# A minibinder on the UPF0102 protein COV01_00555

The surface covered on the target, the UPF0102 protein COV01_00555 from Candidatus Taylorbacteria, centers on a strand running from K127 to K132. Beside it, a helix presents L14, I18, R21, Y22, S25 and K26, while the stretch from R66 to I73 borders another part of the site. Exposed backbone and nonpolar side chains thus lie among many positive charges.

Target sequence: MKRFSSKSQKLGLLGEDIACRYIKSKGFYVIERNYTKKWGEIDIIAQDKAQKLRFIEVKSACLPVRQVSRENIDDISRETSIRPEENMHPKKMERMARTVETYISENDFLGDWQIDLVTVFIDEVGKRAKVKLWEDIVL

Starting binder sequence: MRREELERLERRIDALLAFVEELYRRGVEDEGEIRWARRAFEEIIEDAAVDIPPVIIFGEDPREALEAMIRELREVREEVREELRRAR

The 88-residue binder lays a short strand and its flanking loops along the target's strand. Its helix 2 reaches target K26 and R70, and its helix 3 faces target R128. All structures and binding outcomes described here are computed, not measured. Each variant is made from the incumbent, the best design so far, and compared with it.

## The paired strands and helix 3

With P53->L + I56->V, the modelled interaction gets stronger. In the loop before the binder's strand, P53 rests against target S69 and R70, whereas leucine reaches target I73, K130 and K132. In the strand, V56 retains isoleucine's backbone hydrogen bond to target A129 and its packing on I18 and Y22, and adds target R21 and V131. Improved nonpolar fit at either position could explain the gain. Both mutations are carried forward.

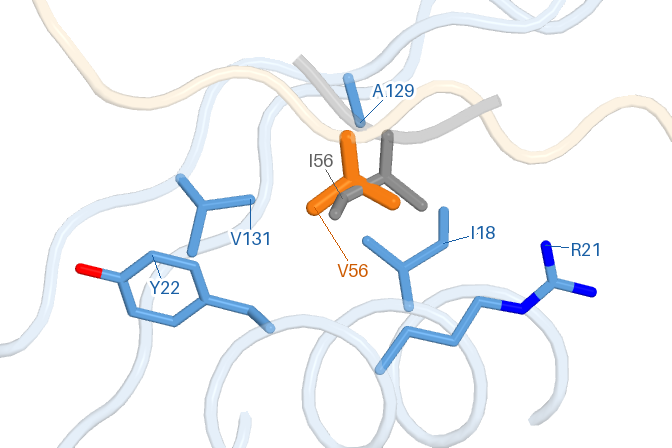
I56->V, with the old side chain in gray, the new one in orange, and target I18, R21, Y22, A129 and V131 in blue. Only one of the repeated predictions is pictured each time, with dashes for its possible hydrogen bonds; the text counts only contacts that most of the models share.

R71->D is predicted to weaken binding greatly. Binder R71, on helix 3, lies against target R128 despite their like charges. An aspartate might seem the more natural partner, yet the variant cannot be placed reliably on the target, so there are no new contacts to explain the result. The incumbent stays.

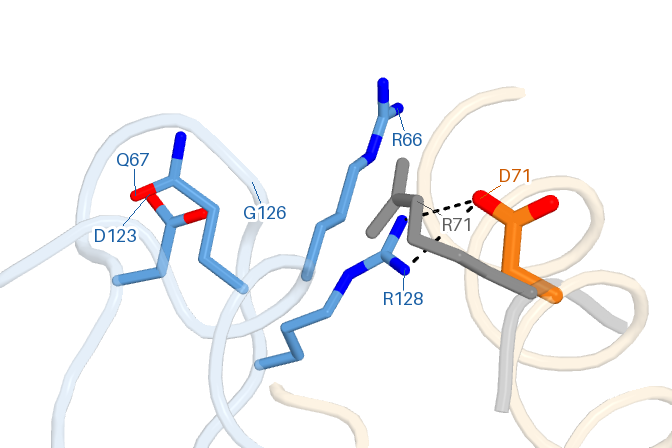
R71->D, shown with target R66, Q67, D123, G126 and R128.

E72->D + E75->D makes the modelled interaction much weaker. On helix 3, both glutamates form salt bridges to target R128, and E72 also pairs with target K130. The shorter aspartates still reach R128, and D75 adds target R66, but the K130 bridge disappears, as does the packing of binder R71 on target R128. Since the charge is unchanged, side-chain reach may matter here.

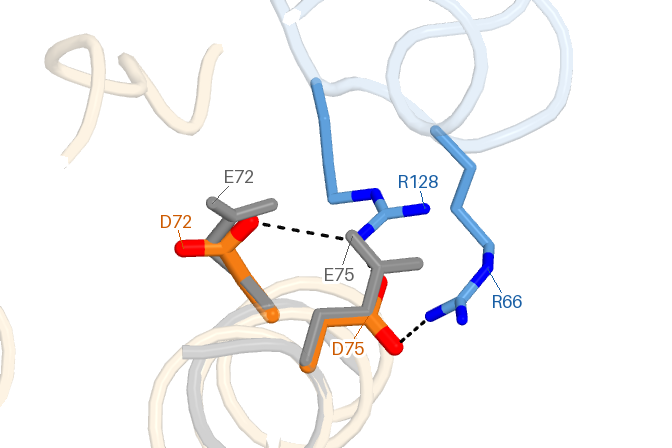
E72->D + E75->D near target R66 and R128, with the old binder laid onto the new pose.

## The loops and their neighboring helices

Predicted binding weakens sharply with I52->W + F58->E + R71->D. In the incumbent, I52 only grazes target R70, while F58, just past the binder's strand, nestles among target L14, I18, I122, K127, R128 and A129. A carboxylate probably suits that partly nonpolar hollow poorly. However, the variant has no dependable pose, and R71->D causes a large predicted loss by itself, so the other mutations cannot be judged.

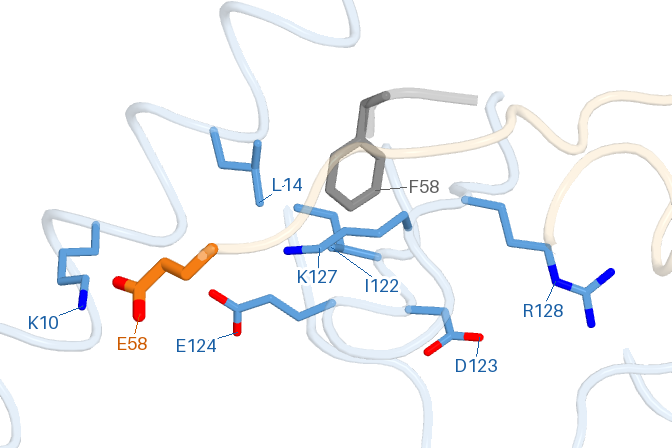
F58->E, with the variant laid onto the earlier design's pose, among target residues including L14, I122, K127 and R128.

For L53->W + E60->L + E64->H, the modelled interaction gets far weaker. Tryptophan keeps leucine's target partners and adds F121 and V131. Meanwhile, binder loop residue 60 gives up its salt bridge to target R21, and residue 64 on helix 3 leaves target K127. Those losses may outweigh the added packing, or the bulky ring may itself fit badly.

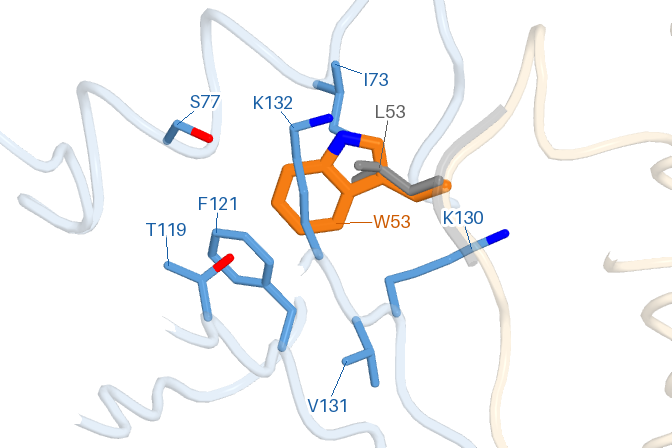
L53->W, with target residues including I73, F121, K130, V131 and K132.

R71->Q is predicted to weaken binding severely. Glutamine removes the like-charge pairing with target R128, yet no trustworthy complex emerges. With both an acidic and a neutral replacement faring badly, arginine's long side chain may provide useful packing against the target, or its charge may stabilize the binder's own acidic helix.

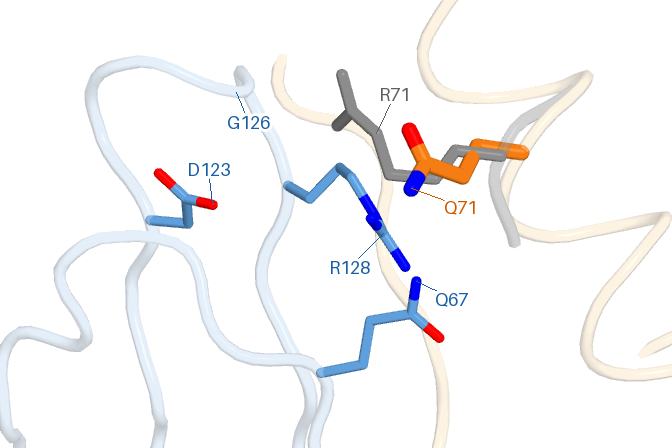
R71->Q, shown with target Q67, D123, G126 and R128.

Under I57->T + E60->Q + E64->P, the modelled interaction becomes much weaker. In the incumbent, strand residue I57 brushes target R21, K127 and R128, E60 pairs with target R21, and E64 leans on target K127. The variant's placement is uncertain. Glutamine cannot form the salt bridge, and proline could disturb helix 3, but neither effect is tested separately.

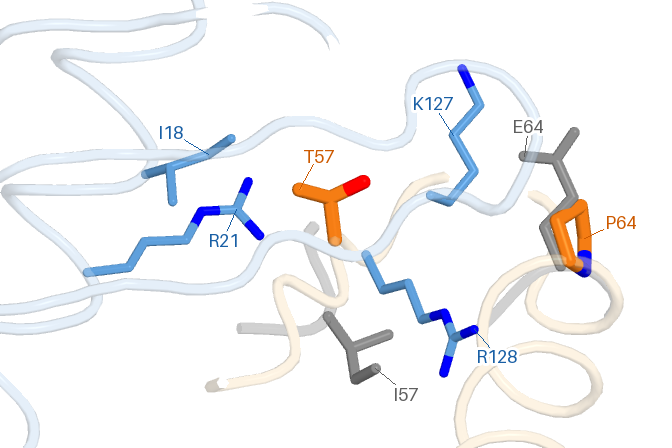
I57->T + E64->P near target I18, R21, K127 and R128, with the variant laid onto the earlier design's pose.

R38->K + P54->G leaves predicted binding about the same. On helix 2, R38 sits near the like charge of target R21, whereas lysine makes no lasting contact. Glycine in the loop loses proline's packing on target Y22 but preserves the backbone hydrogen bond to target V131. The bridge from binder E46 to target K26 also goes. Reduced repulsion may offset these losses, and the incumbent is retained.

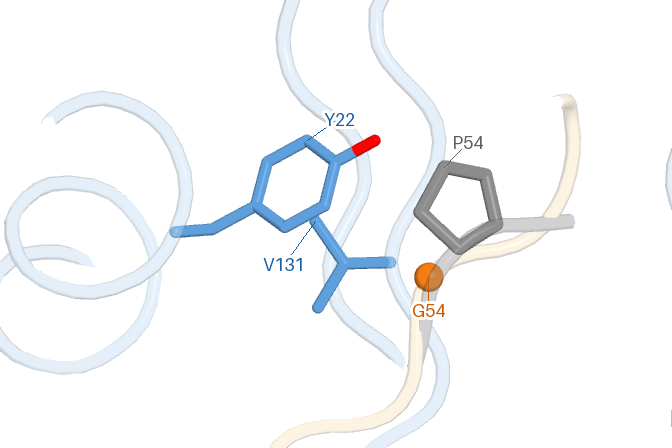
P54->G beside target Y22 and V131.

D51->L + I52->E + E75->T is predicted to strengthen binding. Residue 51, at the end of helix 2, only skims target R70 before and after. Loop residue 52 trades a similarly faint contact for packing and a salt bridge with target K130, a plausible source of the gain. On helix 3, T75 lacks glutamate's bridge to target R128.

Other contacts shift too: binder E72 releases target K130, E42 meets target S25, and binder V55 and A68 pack on target R128 in place of R71. This variant becomes the incumbent.

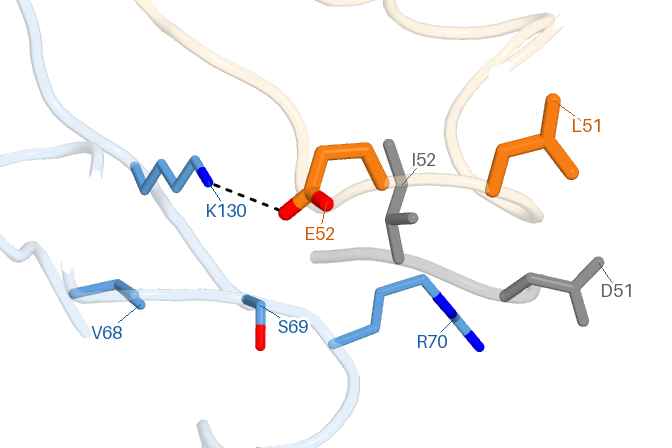
D51->L + I52->E, shown with target V68, S69, R70 and K130.

## Along the target's strand

The modelled interaction gets far weaker with L51->E + V56->G + G59->D. Binder L51 and G59 make only glancing contacts, with target R70 and K127 respectively, but V56 fills the space among target I18, R21, Y22 and V131. Glycine would empty that space and make the strand more flexible. This is a likely cause, though the variant yields no reliable pose to support it.

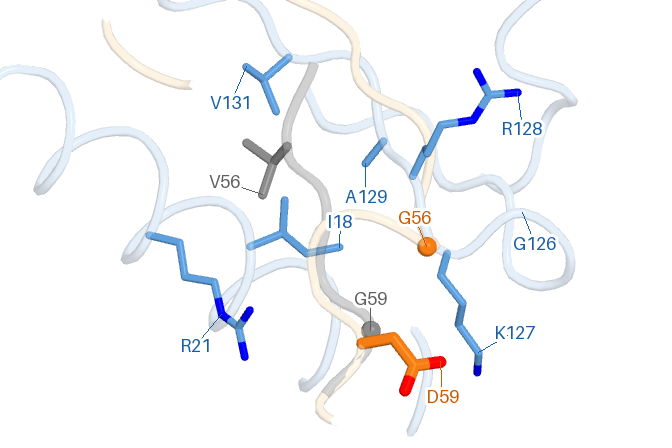
V56->G + G59->D, with the variant laid onto the earlier design's pose, near target residues including I18, R21, K127 and V131.

E52->I + L53->E + D61->T greatly weakens the computed interaction. Binder residue 52 loses its bridge to target K130. Glutamate at 53 touches only that lysine, abandoning leucine's contacts with target S69, R70 and I73, while loop residue 61 has no stable target partner in either form. Binder P54 also loses target Y22 and its backbone bond to V131, suggesting that this end of the strand pairing loosens.

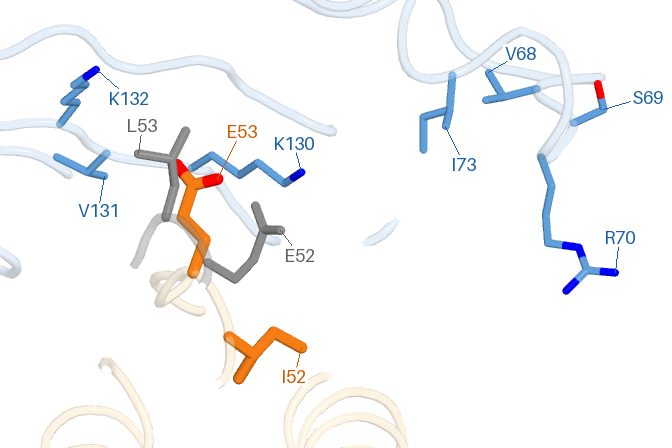
E52->I + L53->E, with target residues including S69, R70, I73, K130 and V131.

E52->D + V56->F + I57->V is predicted to weaken binding. D52 keeps the bridge to target K130 and adds hydrogen bonds with target R70. In the strand, F56 has the same partners as valine, and V57 bonds through its backbone to target R21. On helix 2, binder E42 switches from target S25 to R21, and E46 loses target K26. The larger ring may displace that helix, but the contacts give no clear cause.

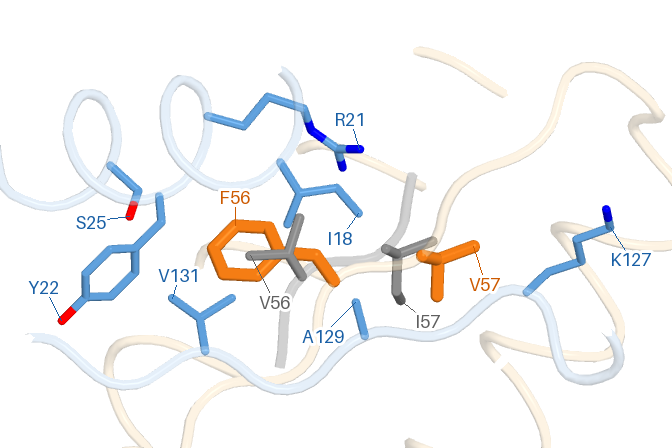
V56->F + I57->V, with target residues including I18, R21, Y22, S25 and V131.

With V55->M + E60->Y, predicted binding is much weaker. Strand residue V55 lies against target R128 and K130, and methionine extends this to target V65 and A129. Tyrosine at 60 forfeits the salt bridge to target R21. Packing also lapses between binder V56 and target R21, and between binder E52 and target K130. Each replacement of E60 accompanies a large predicted loss, which suggests its charge is useful, although it is never changed alone.

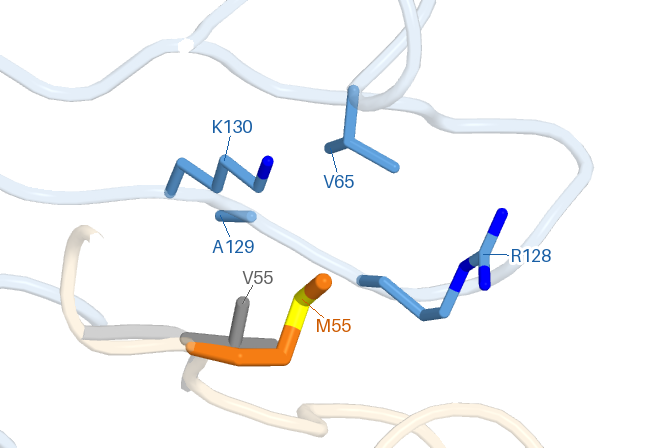
V55->M among target V65, R128, A129 and K130.

V50->I + L53->V + F58->L leaves the modelled interaction far weaker. In the incumbent, V50 on helix 2 bonds through its backbone to target R70, L53 spans target S69, R70, I73 and K130, and F58 occupies the hollow by target L14, I18 and I122. The replacements are all nonpolar, yet no credible docking results. Size and shape probably count, since valine has less reach than leucine, and leucine lacks phenylalanine's broad ring.

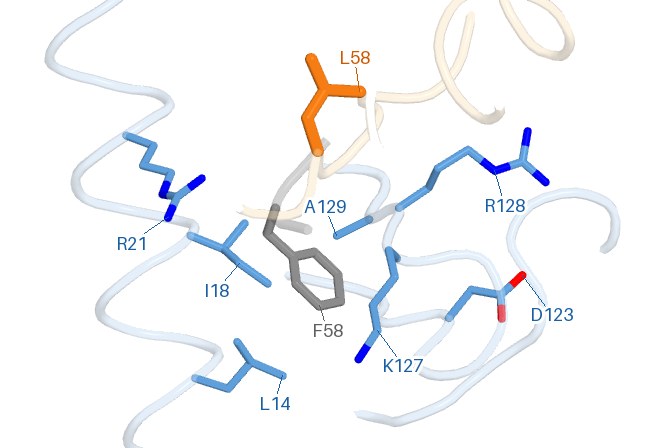
F58->L, with the variant laid onto the earlier design's pose, near target residues including L14, I18, K127 and A129.

## The helices and the target's basic side chains

T75->E makes the modelled interaction stronger. Threonine has no persistent target contact, whereas the restored glutamate reaches from helix 3 to form salt bridges with target R66 and R128. Binder I57 also gains packing on target R128. A long acidic side chain appears well suited to these arginines, and the mutation is carried forward. By implication, the earlier gain comes from D51->L + I52->E, in spite of E75->T.

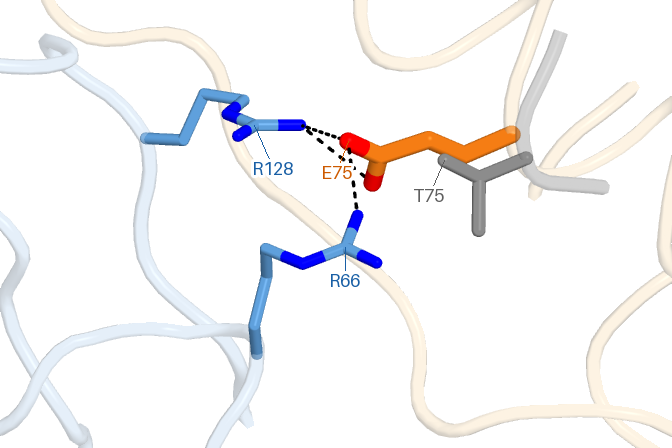
T75->E beside target R66 and R128.

E46->S + V56->F + I57->L is predicted to weaken binding by a wide margin. Serine on helix 2 cannot replace the salt bridge to target K26 and scarcely reaches target S25. F56 again finds no new partners, while L57 keeps the backbone bond to target R21 but loses packing on R128. As before with F56, binder E42 moves from target S25 to R21, hinting that the ring rearranges its surroundings. The incumbent stands.

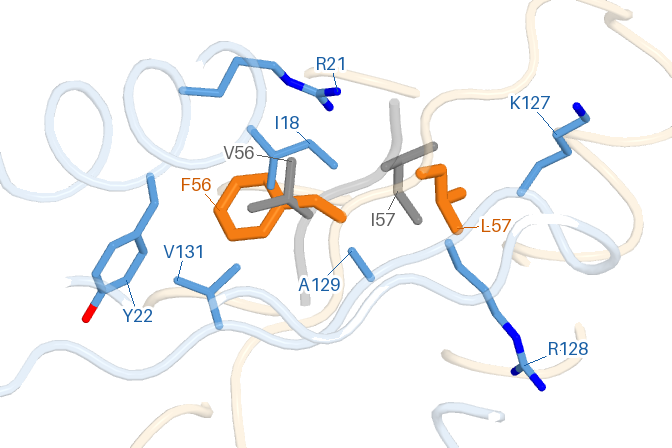
V56->F + I57->L, with target residues including I18, R21, Y22, R128 and V131.

## The interface as a whole

The best design carries D51->L + I52->E + P53->L + I56->V, and its predicted binding is far stronger than that of the starting design, with a confidently modelled interface.

Final binder sequence: MRREELERLERRIDALLAFVEELYRRGVEDEGEIRWARRAFEEIIEDAAVLELPVVIFGEDPREALEAMIRELREVREEVREELRRAR

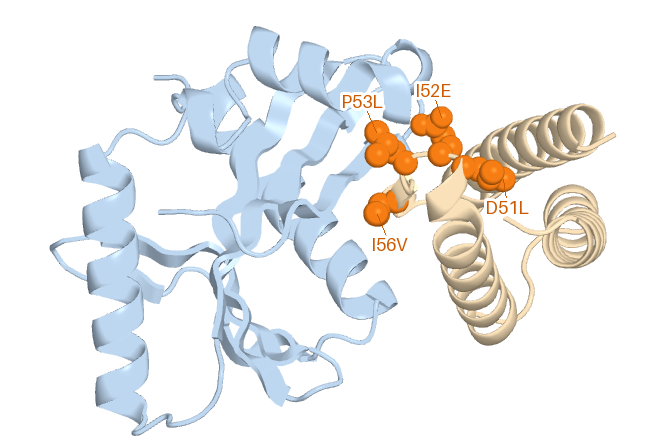
The whole final complex, with the target in pale blue, the binder in pale orange, and side chains that differ from the start as orange spheres.

The predictions favor a binder that pairs its backbone at 54, 56 and 58 with target V131, A129 and K127. Around that pairing they favor closely fitted nonpolar side chains: leucine at 53 toward target I73, valine at 56 against target I18 and Y22, and phenylalanine at 58 by target L14 and I122. The side chain at 54 appears more forgiving.

At the rim, the favored design matches the target's positive charges with glutamates: E46 for K26, E52 for K130, E72 for R128, E75 for R66 and R128, and probably E60 for R21. Binder R71 is the exception, preferred over aspartate and glutamine even beside target R128. Only positions 71 and 75 are tested alone, so the other preferences are less certain.

The predictions disfavor variants that shorten or remove these glutamates, put an acid or a smaller side chain at 53 or 58, or place glycine or a large ring at 56. Extra contacts from bulkier residues at 53 or 55 are no assurance of stronger predicted binding.